# Antibody Fv variants against the U-box domain of ubiquitin conjugation factor E4 A

The starting design is an antibody Fv that settles into no reliable position on its target, the U-box domain of ubiquitin conjugation factor E4 A from Pongo abelii. All structures and binding changes here are computed, and none is confirmed by measurement.

Target: DACDEFLDPIMSTLMCDPVVLPSSRVTVDRSTIARHLLSDQTDPFNRSPLTMDQIRPNTELKEKIQRWLAERKQQ

Starting design: VH: QVQLQESGPGLVKPSQTLSLTCSFSGFSLSSSLMGVGWIRQPSGKGLEWLAHIVSGVIRAYNPSLKSRLTISKDTSKNQVSLKITSVTAADTAVYFCARVNLKKQALDSWGQGTLVTVSS VL: DIQMTQSTSSLSASVGDRVTITCRASQSIGKSLNWYQQKPGKAVKLLIYWASSLASGVPSRFSGSGSGTDYTLTISSLQQEDFATYFCQQFDVNGSTFGQGTKLEIK

Modelled complex:
Amino acid sequence: DACDEFLDPIMSTLMCDPVVLPSSRVTVDRSTIARHLLSDQTDPFNRSPLTMDQIRPNTELKEKIQRWLAERKQQ
Amino acid sequence: QVQLQESGPGLVKPSQTLSLTCSFSGFSLSSSLMGVGWIRQPSGKGLEWLAHIVSGVIRAYNPSLKSRLTISKDTSKNQVSLKITSVTAADTAVYFCARVNLKKQALDSWGQGTLVTVSS
Amino acid sequence: DIQMTQSTSSLSASVGDRVTITCRASQSIGKSLNWYQQKPGKAVKLLIYWASSLASGVPSRFSGSGSGTDYTLTISSLQQEDFATYFCQQFDVNGSTFGQGTKLEIK
């Protein structure tokens, strides 16, 4: 159904706002990492220190997901 | 009960592609914190990590071998495959697959290994 | 690339001895360090993960410690079944490296 690249690797749900974790370079959904950081201020994939202000949007992936969604809507 | 089993060709000629399959049970690749890794061990030598796939989407490769390695999955069959192109005698080894557990950041269950010999 | 060095390739000991095996990383690895046991004819077994956490079913005589670049595996009172080869491993989601192994033999 959805390409595996589009899925949040922690929640397995389609990402709405993909963001890159700077240390691990893994992309997750913003809401997923925000929730994780409430209890553990680390990158979940390598335990490096991490705060919300270090997280950057994955604009390329967001555009791919939005394009994929638009194609499904036109079907 | 997590179980993993490697299967491979046993004997491969130089310059060919080595294909290995890891069949597993007791966990799913759709789990966000699990994966499968490949490790090899030449006779009398240490363990060499080759590649892994984690969370169904994150692939990583040993940088010294990266141009020759491809890891792939078949989630419906609970299988992960590794291909190594252009093999030489240096690729003769026992090949293991193992479960990657990201909560532990470790390989917490291993297969028994399968011997692959590269010989003319 | 992170390199893991086990400076001792072979180590002789007697049942009852306290044994320490060391592992050094080429740079700090933030305690993402695991220890494995390998015996002929048996599957490789995870002993210690995250530098010091004991894996399920592993006897309490095994312990791990360390931080930064220097890590140790300790067997507090060696048993007959502990004669094996021990490997350290640095783990990262983007790649991993094993040490060369330390073989523990009967004196």

Binder residues are labelled VH or VL, and numbering is sequential along each chain.

## 1. VH Val57Ile and Gln105Ser

The edits fall in CDR-H2 and CDR-H3, where neither old residue has assignable contacts. Predicted affinity is lower, and the start remains the running best. The variant's placement is also uncertain, so contacts offer no explanation.

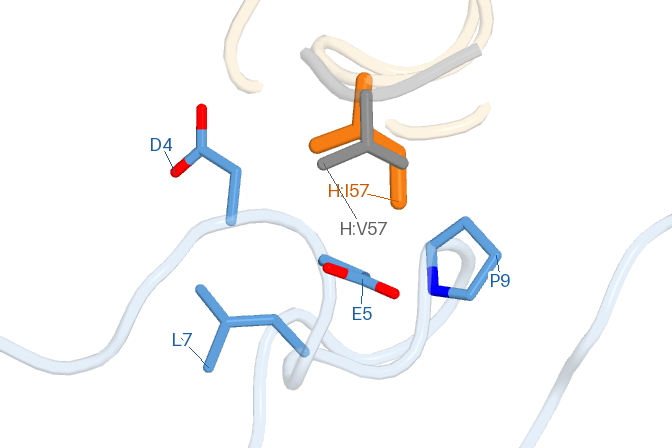
VH Val57Ile near target Asp4, Leu7 and Pro9, with the old side chain gray, the new one orange and target residues blue. Throughout, dashed lines are the polar contacts of just the one model drawn; the text follows the consensus of the predictions, so the two can differ.

## 2. VL Asp92Glu

This edit lengthens an acidic CDR-L3 side chain whose partners are unknown. The calculation disfavors it, and it is dropped. With the binding mode still unresolved, the cause stays open.

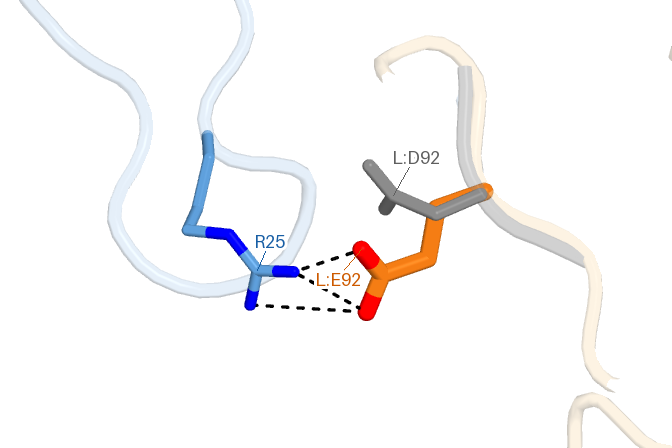
VL Asp92Glu near target Arg25, with the old binder laid onto the new pose.

## 3. VH Val57Ile

The CDR-H2 valine, still without defined contacts, is now edited alone. Predicted binding is improved, and this becomes the running best.

The Fv takes a definite pose, with VH Ile57 against target Asp4, Leu7 and Pro9. Its extra carbon probably helps cover this largely nonpolar patch. By comparison, VH Gln105Ser looks responsible for the loss in variant 1.

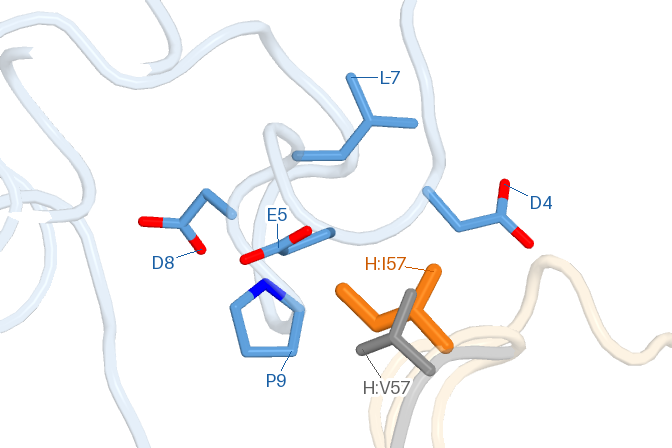
VH Val57Ile among target Asp4, Leu7, Asp8 and Pro9.

## 4. VH Arg59Asn and Leu102Tyr

VH Arg59 in CDR-H2 forms a salt bridge with target Asp4, and VH Leu102 in CDR-H3 rests on target Phe45. The variant is a far poorer predicted binder and is set aside.

It no longer docks reliably. Asparagine lacks the charge for the bridge, and tyrosine may be too bulky, but the two effects cannot be separated.

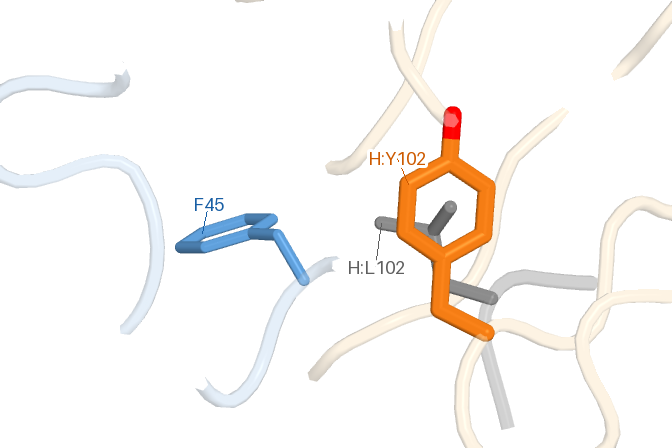
VH Leu102Tyr beside target Phe45.

## 5. VH Leu102Ile

The leucine on target Phe45 is exchanged for its isomer. Predicted affinity is much higher, and the edit is carried forward.

VH Ile102 meets the same ring, while VH Ile57 loses touch with target Asp4. These contacts do not explain the gain. Branching nearer the backbone may fit the ring better or steady the loop.

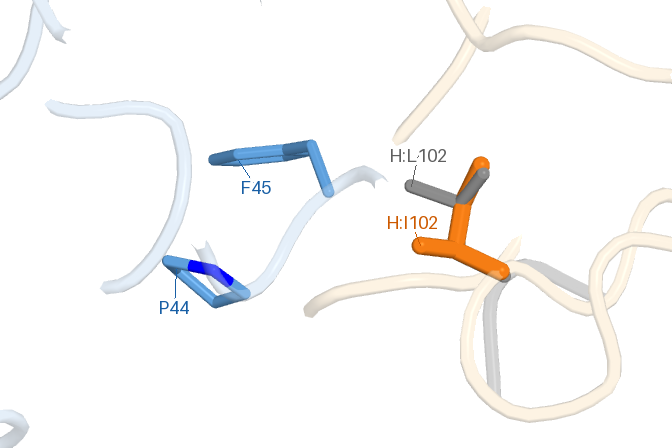
VH Leu102Ile beside target Pro44 and Phe45.

## 6. VH Ser32Val and Ile58Pro

VH Ser32 in CDR-H1 grazes target Ile10, while VH Ile58 in CDR-H2 lies against target Pro9, Val26 and Phe45. The pair is predicted to destabilize the complex greatly, and neither edit is kept.

No dependable pose remains. Proline could distort CDR-H2 and underfill the hydrophobic site, though the valine may contribute too.

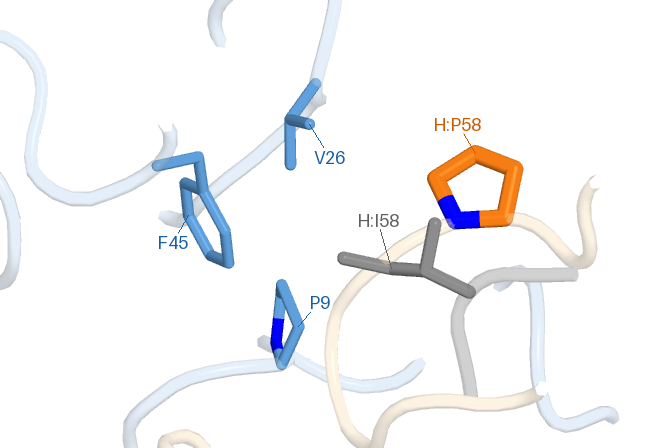
VH Ile58Pro near target Pro9, Val26 and Phe45, with the variant laid onto the earlier design's pose.

## 7. VH Ile57Val

VH Ile57, currently touching target Leu7 and Pro9, returns to valine. Predicted binding is reduced, so isoleucine stays. Valine contacts target Asp4 and Pro9 but misses Leu7, suggesting that reaching this leucine matters.

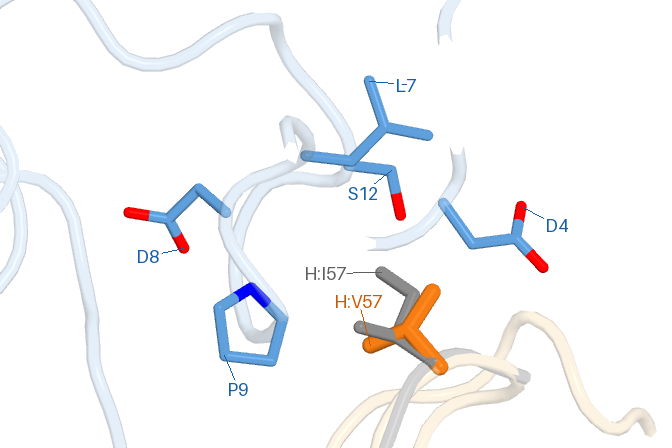
VH Ile57Val near target Asp4, Leu7, Pro9 and Ser12.

## 8. VH Ile58Leu

This edit moves the branch point of the side chain that meets target Pro9, Val26 and Phe45. The calculation favors it, giving a new running best. VH Leu58 keeps the same partners, so the benefit presumably comes from a closer match in shape.

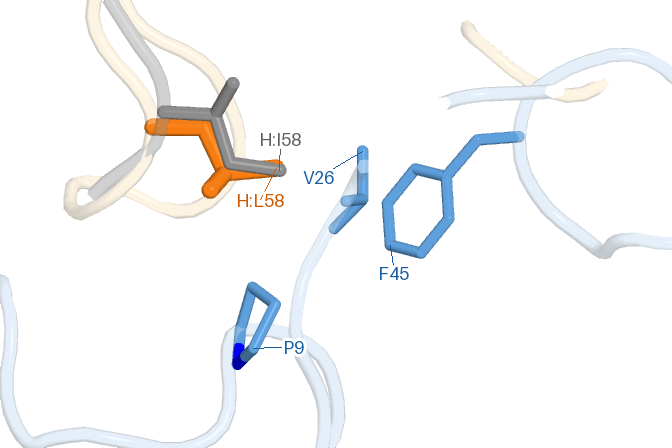
VH Ile58Leu among target Pro9, Val26 and Phe45.

## 9. VH Ser55Gly

VH Ser55 in CDR-H2 hydrogen-bonds to the backbone of target Pro9. With glycine, predicted affinity is lower, and serine is retained.

VH Gly55 only brushes target Pro9 and Ser12. The missing hydrogen bond is the likely cost, perhaps along with a looser loop.

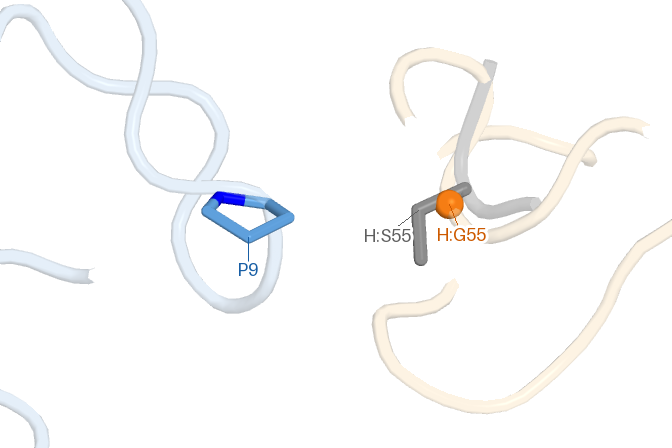
VH Ser55Gly beside target Pro9.

## 10. VH Leu33Asn and Leu58Asp

VH Leu33 in CDR-H1 touches target Phe45, and VH Leu58 contacts that ring along with target Pro9 and Val26. Predicted binding is sharply reduced, and both leucines stay.

The Fv cannot be placed with confidence. Burying polar groups against this nonpolar surface is probably costly, although each edit's share is unknown.

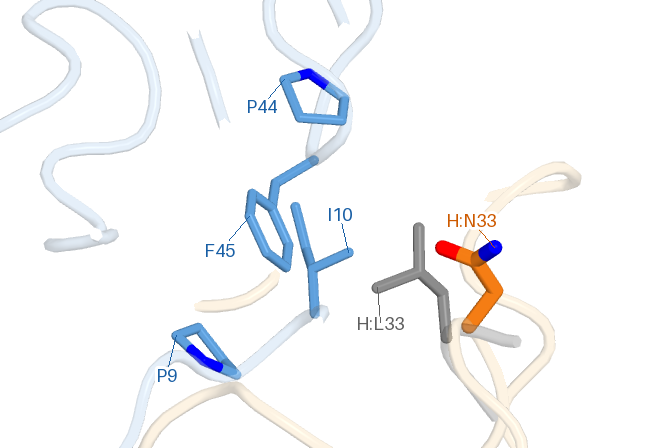
VH Leu33Asn near target Pro9, Ile10, Pro44 and Phe45, with the variant laid onto the earlier design's pose.

## 11. VH Ile57Val

Now next to VH Leu58, VH Ile57 touches target Leu7, Pro9 and Ser12. The valine variant is a poorer predicted binder and is not kept. It contacts target Asp4 and Pro9, as in variant 7, again suggesting that valine is too short.

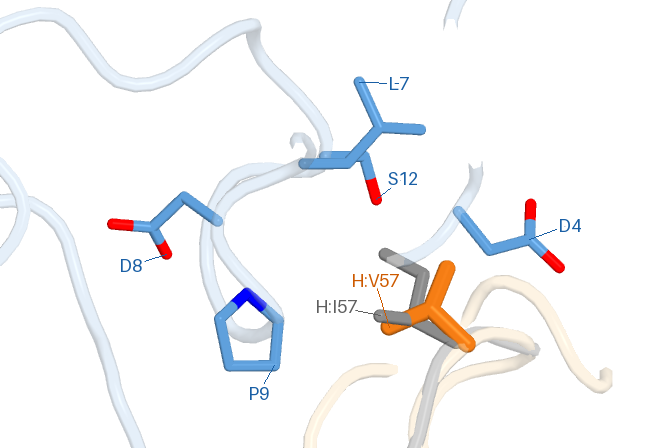
VH Ile57Val with target Asp4, Leu7, Pro9 and Ser12.

## 12. VL Trp50Asp

VL Trp50 in CDR-L2 lies against target Arg47. Predicted binding is essentially unchanged by aspartate, and the running best keeps tryptophan.

VL Asp50 forms a salt bridge with the same arginine. Meanwhile, VH Gln105 trades a hydrogen bond to the backbone of target Phe45 for contact with target Asn46. The gains and losses may roughly cancel.

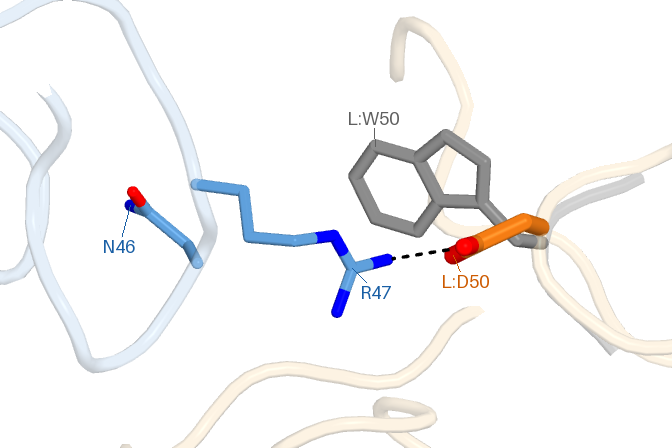
VL Trp50Asp beside target Asn46 and Arg47.

## 13. VH Ser31Thr and Ser32Pro

Neither CDR-H1 serine makes a persistent target contact in the running best. Together the edits are predicted to stabilize the complex, and both are carried forward.

VH Pro32 rests on target Ile10, while VH Thr31 finds no steady partner. Proline may add hydrophobic contact and stiffen the loop, but no variant isolates it.

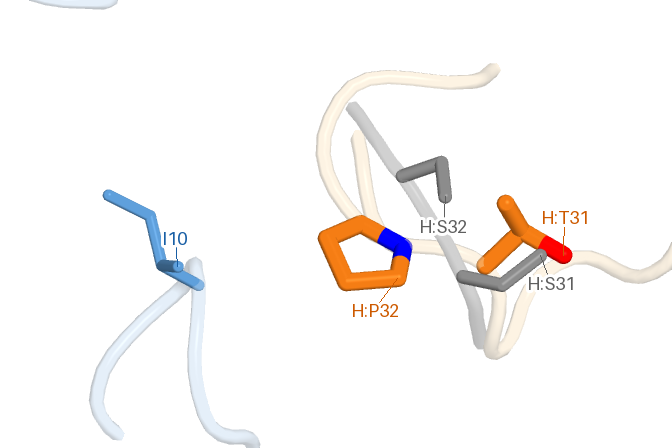
VH Ser32Pro and Ser31Thr near target Ile10.

## 14. VH Ile57Lys

VH Ile57 now spans target Asp4, Leu7, Pro9 and Ser12. Lysine is strongly disfavored by the calculation and is dropped.

It still reaches target Asp4, Leu7 and Pro9, but not Ser12, and VH Arg59 loses its salt bridge to target Asp4. The added positive charge may disturb that pairing and sit poorly on the nonpolar patch.

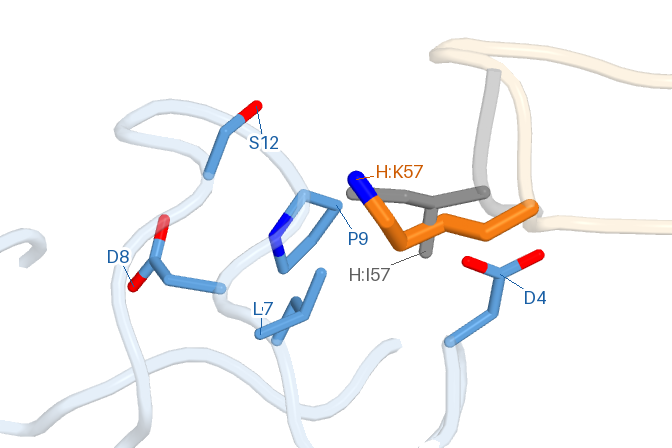
VH Ile57Lys among target Asp4, Leu7, Pro9 and Ser12.

## 15. VH Leu58Glu

An acidic side chain replaces the leucine against target Pro9, Val26 and Phe45. Predicted affinity is far lower, so leucine remains.

The variant has no well-defined pose. This single edit suggests that the site tolerates a buried carboxylate poorly, consistent with variant 10.

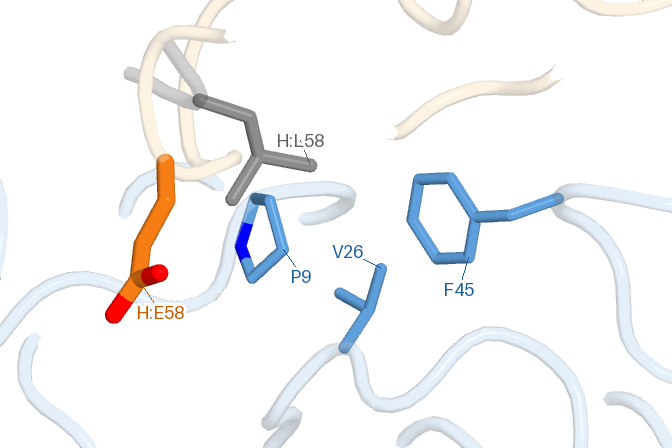
VH Leu58Glu near target Pro9, Val26 and Phe45, with the variant laid onto the earlier design's pose.

## The final design

Variant 13 is the best overall and a far better predicted binder than the start. It carries VH Ser31Thr, Ser32Pro, Val57Ile, Ile58Leu and Leu102Ile, with VL unchanged, and its interface is modelled with confidence.

Final design: VH: QVQLQESGPGLVKPSQTLSLTCSFSGFSLSTPLMGVGWIRQPSGKGLEWLAHIVSGILRAYNPSLKSRLTISKDTSKNQVSLKITSVTAADTAVYFCARVNIKKQALDSWGQGTLVTVSS VL: DIQMTQSTSSLSASVGDRVTITCRASQSIGKSLNWYQQKPGKAVKLLIYWASSLASGVPSRFSGSGSGTDYTLTISSLQQEDFATYFCQQFDVNGSTFGQGTKLEIK

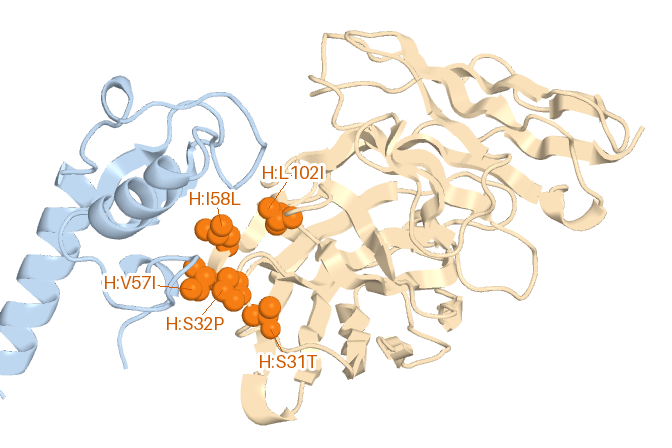
The whole final complex, with the target pale blue, the binder pale orange and side chains that differ from the start as orange spheres.

## What this target wants from a binder

The predictions favor aliphatic side chains fitted to the target's hydrophobic loops. Target Phe45 is central, contacted by VH Leu33, Leu58 and Ile102 and by VL Val93. Shape matters even between isomers, with leucine preferred at VH 58 and isoleucine at VH 102. Isoleucine at VH 57 reaches target Leu7, and VH Pro32, favored together with VH Thr31, covers target Ile10.

Polar contacts surround this core. The calculation favors keeping VH Ser55 bonded to the backbone of target Pro9, and appears to favor VH Arg59 paired with target Asp4. Other modelled contacts are untested: framework VH Lys73 also bridges to target Asp4, the VH Lys103 backbone hydrogen-bonds to target Arg47, and VL Asn94 bonds to the backbone of target Ser24. VL 50 accepts either tryptophan or aspartate.

The predictions argue against valine or lysine at VH 57, glutamate at VH 58 or VL 92, glycine at VH 55 and probably serine at VH 105. Proline or aspartate at VH 58, asparagine at VH 33 or 59, valine at VH 32 and tyrosine at VH 102 are also suspect, though each is seen only alongside another edit.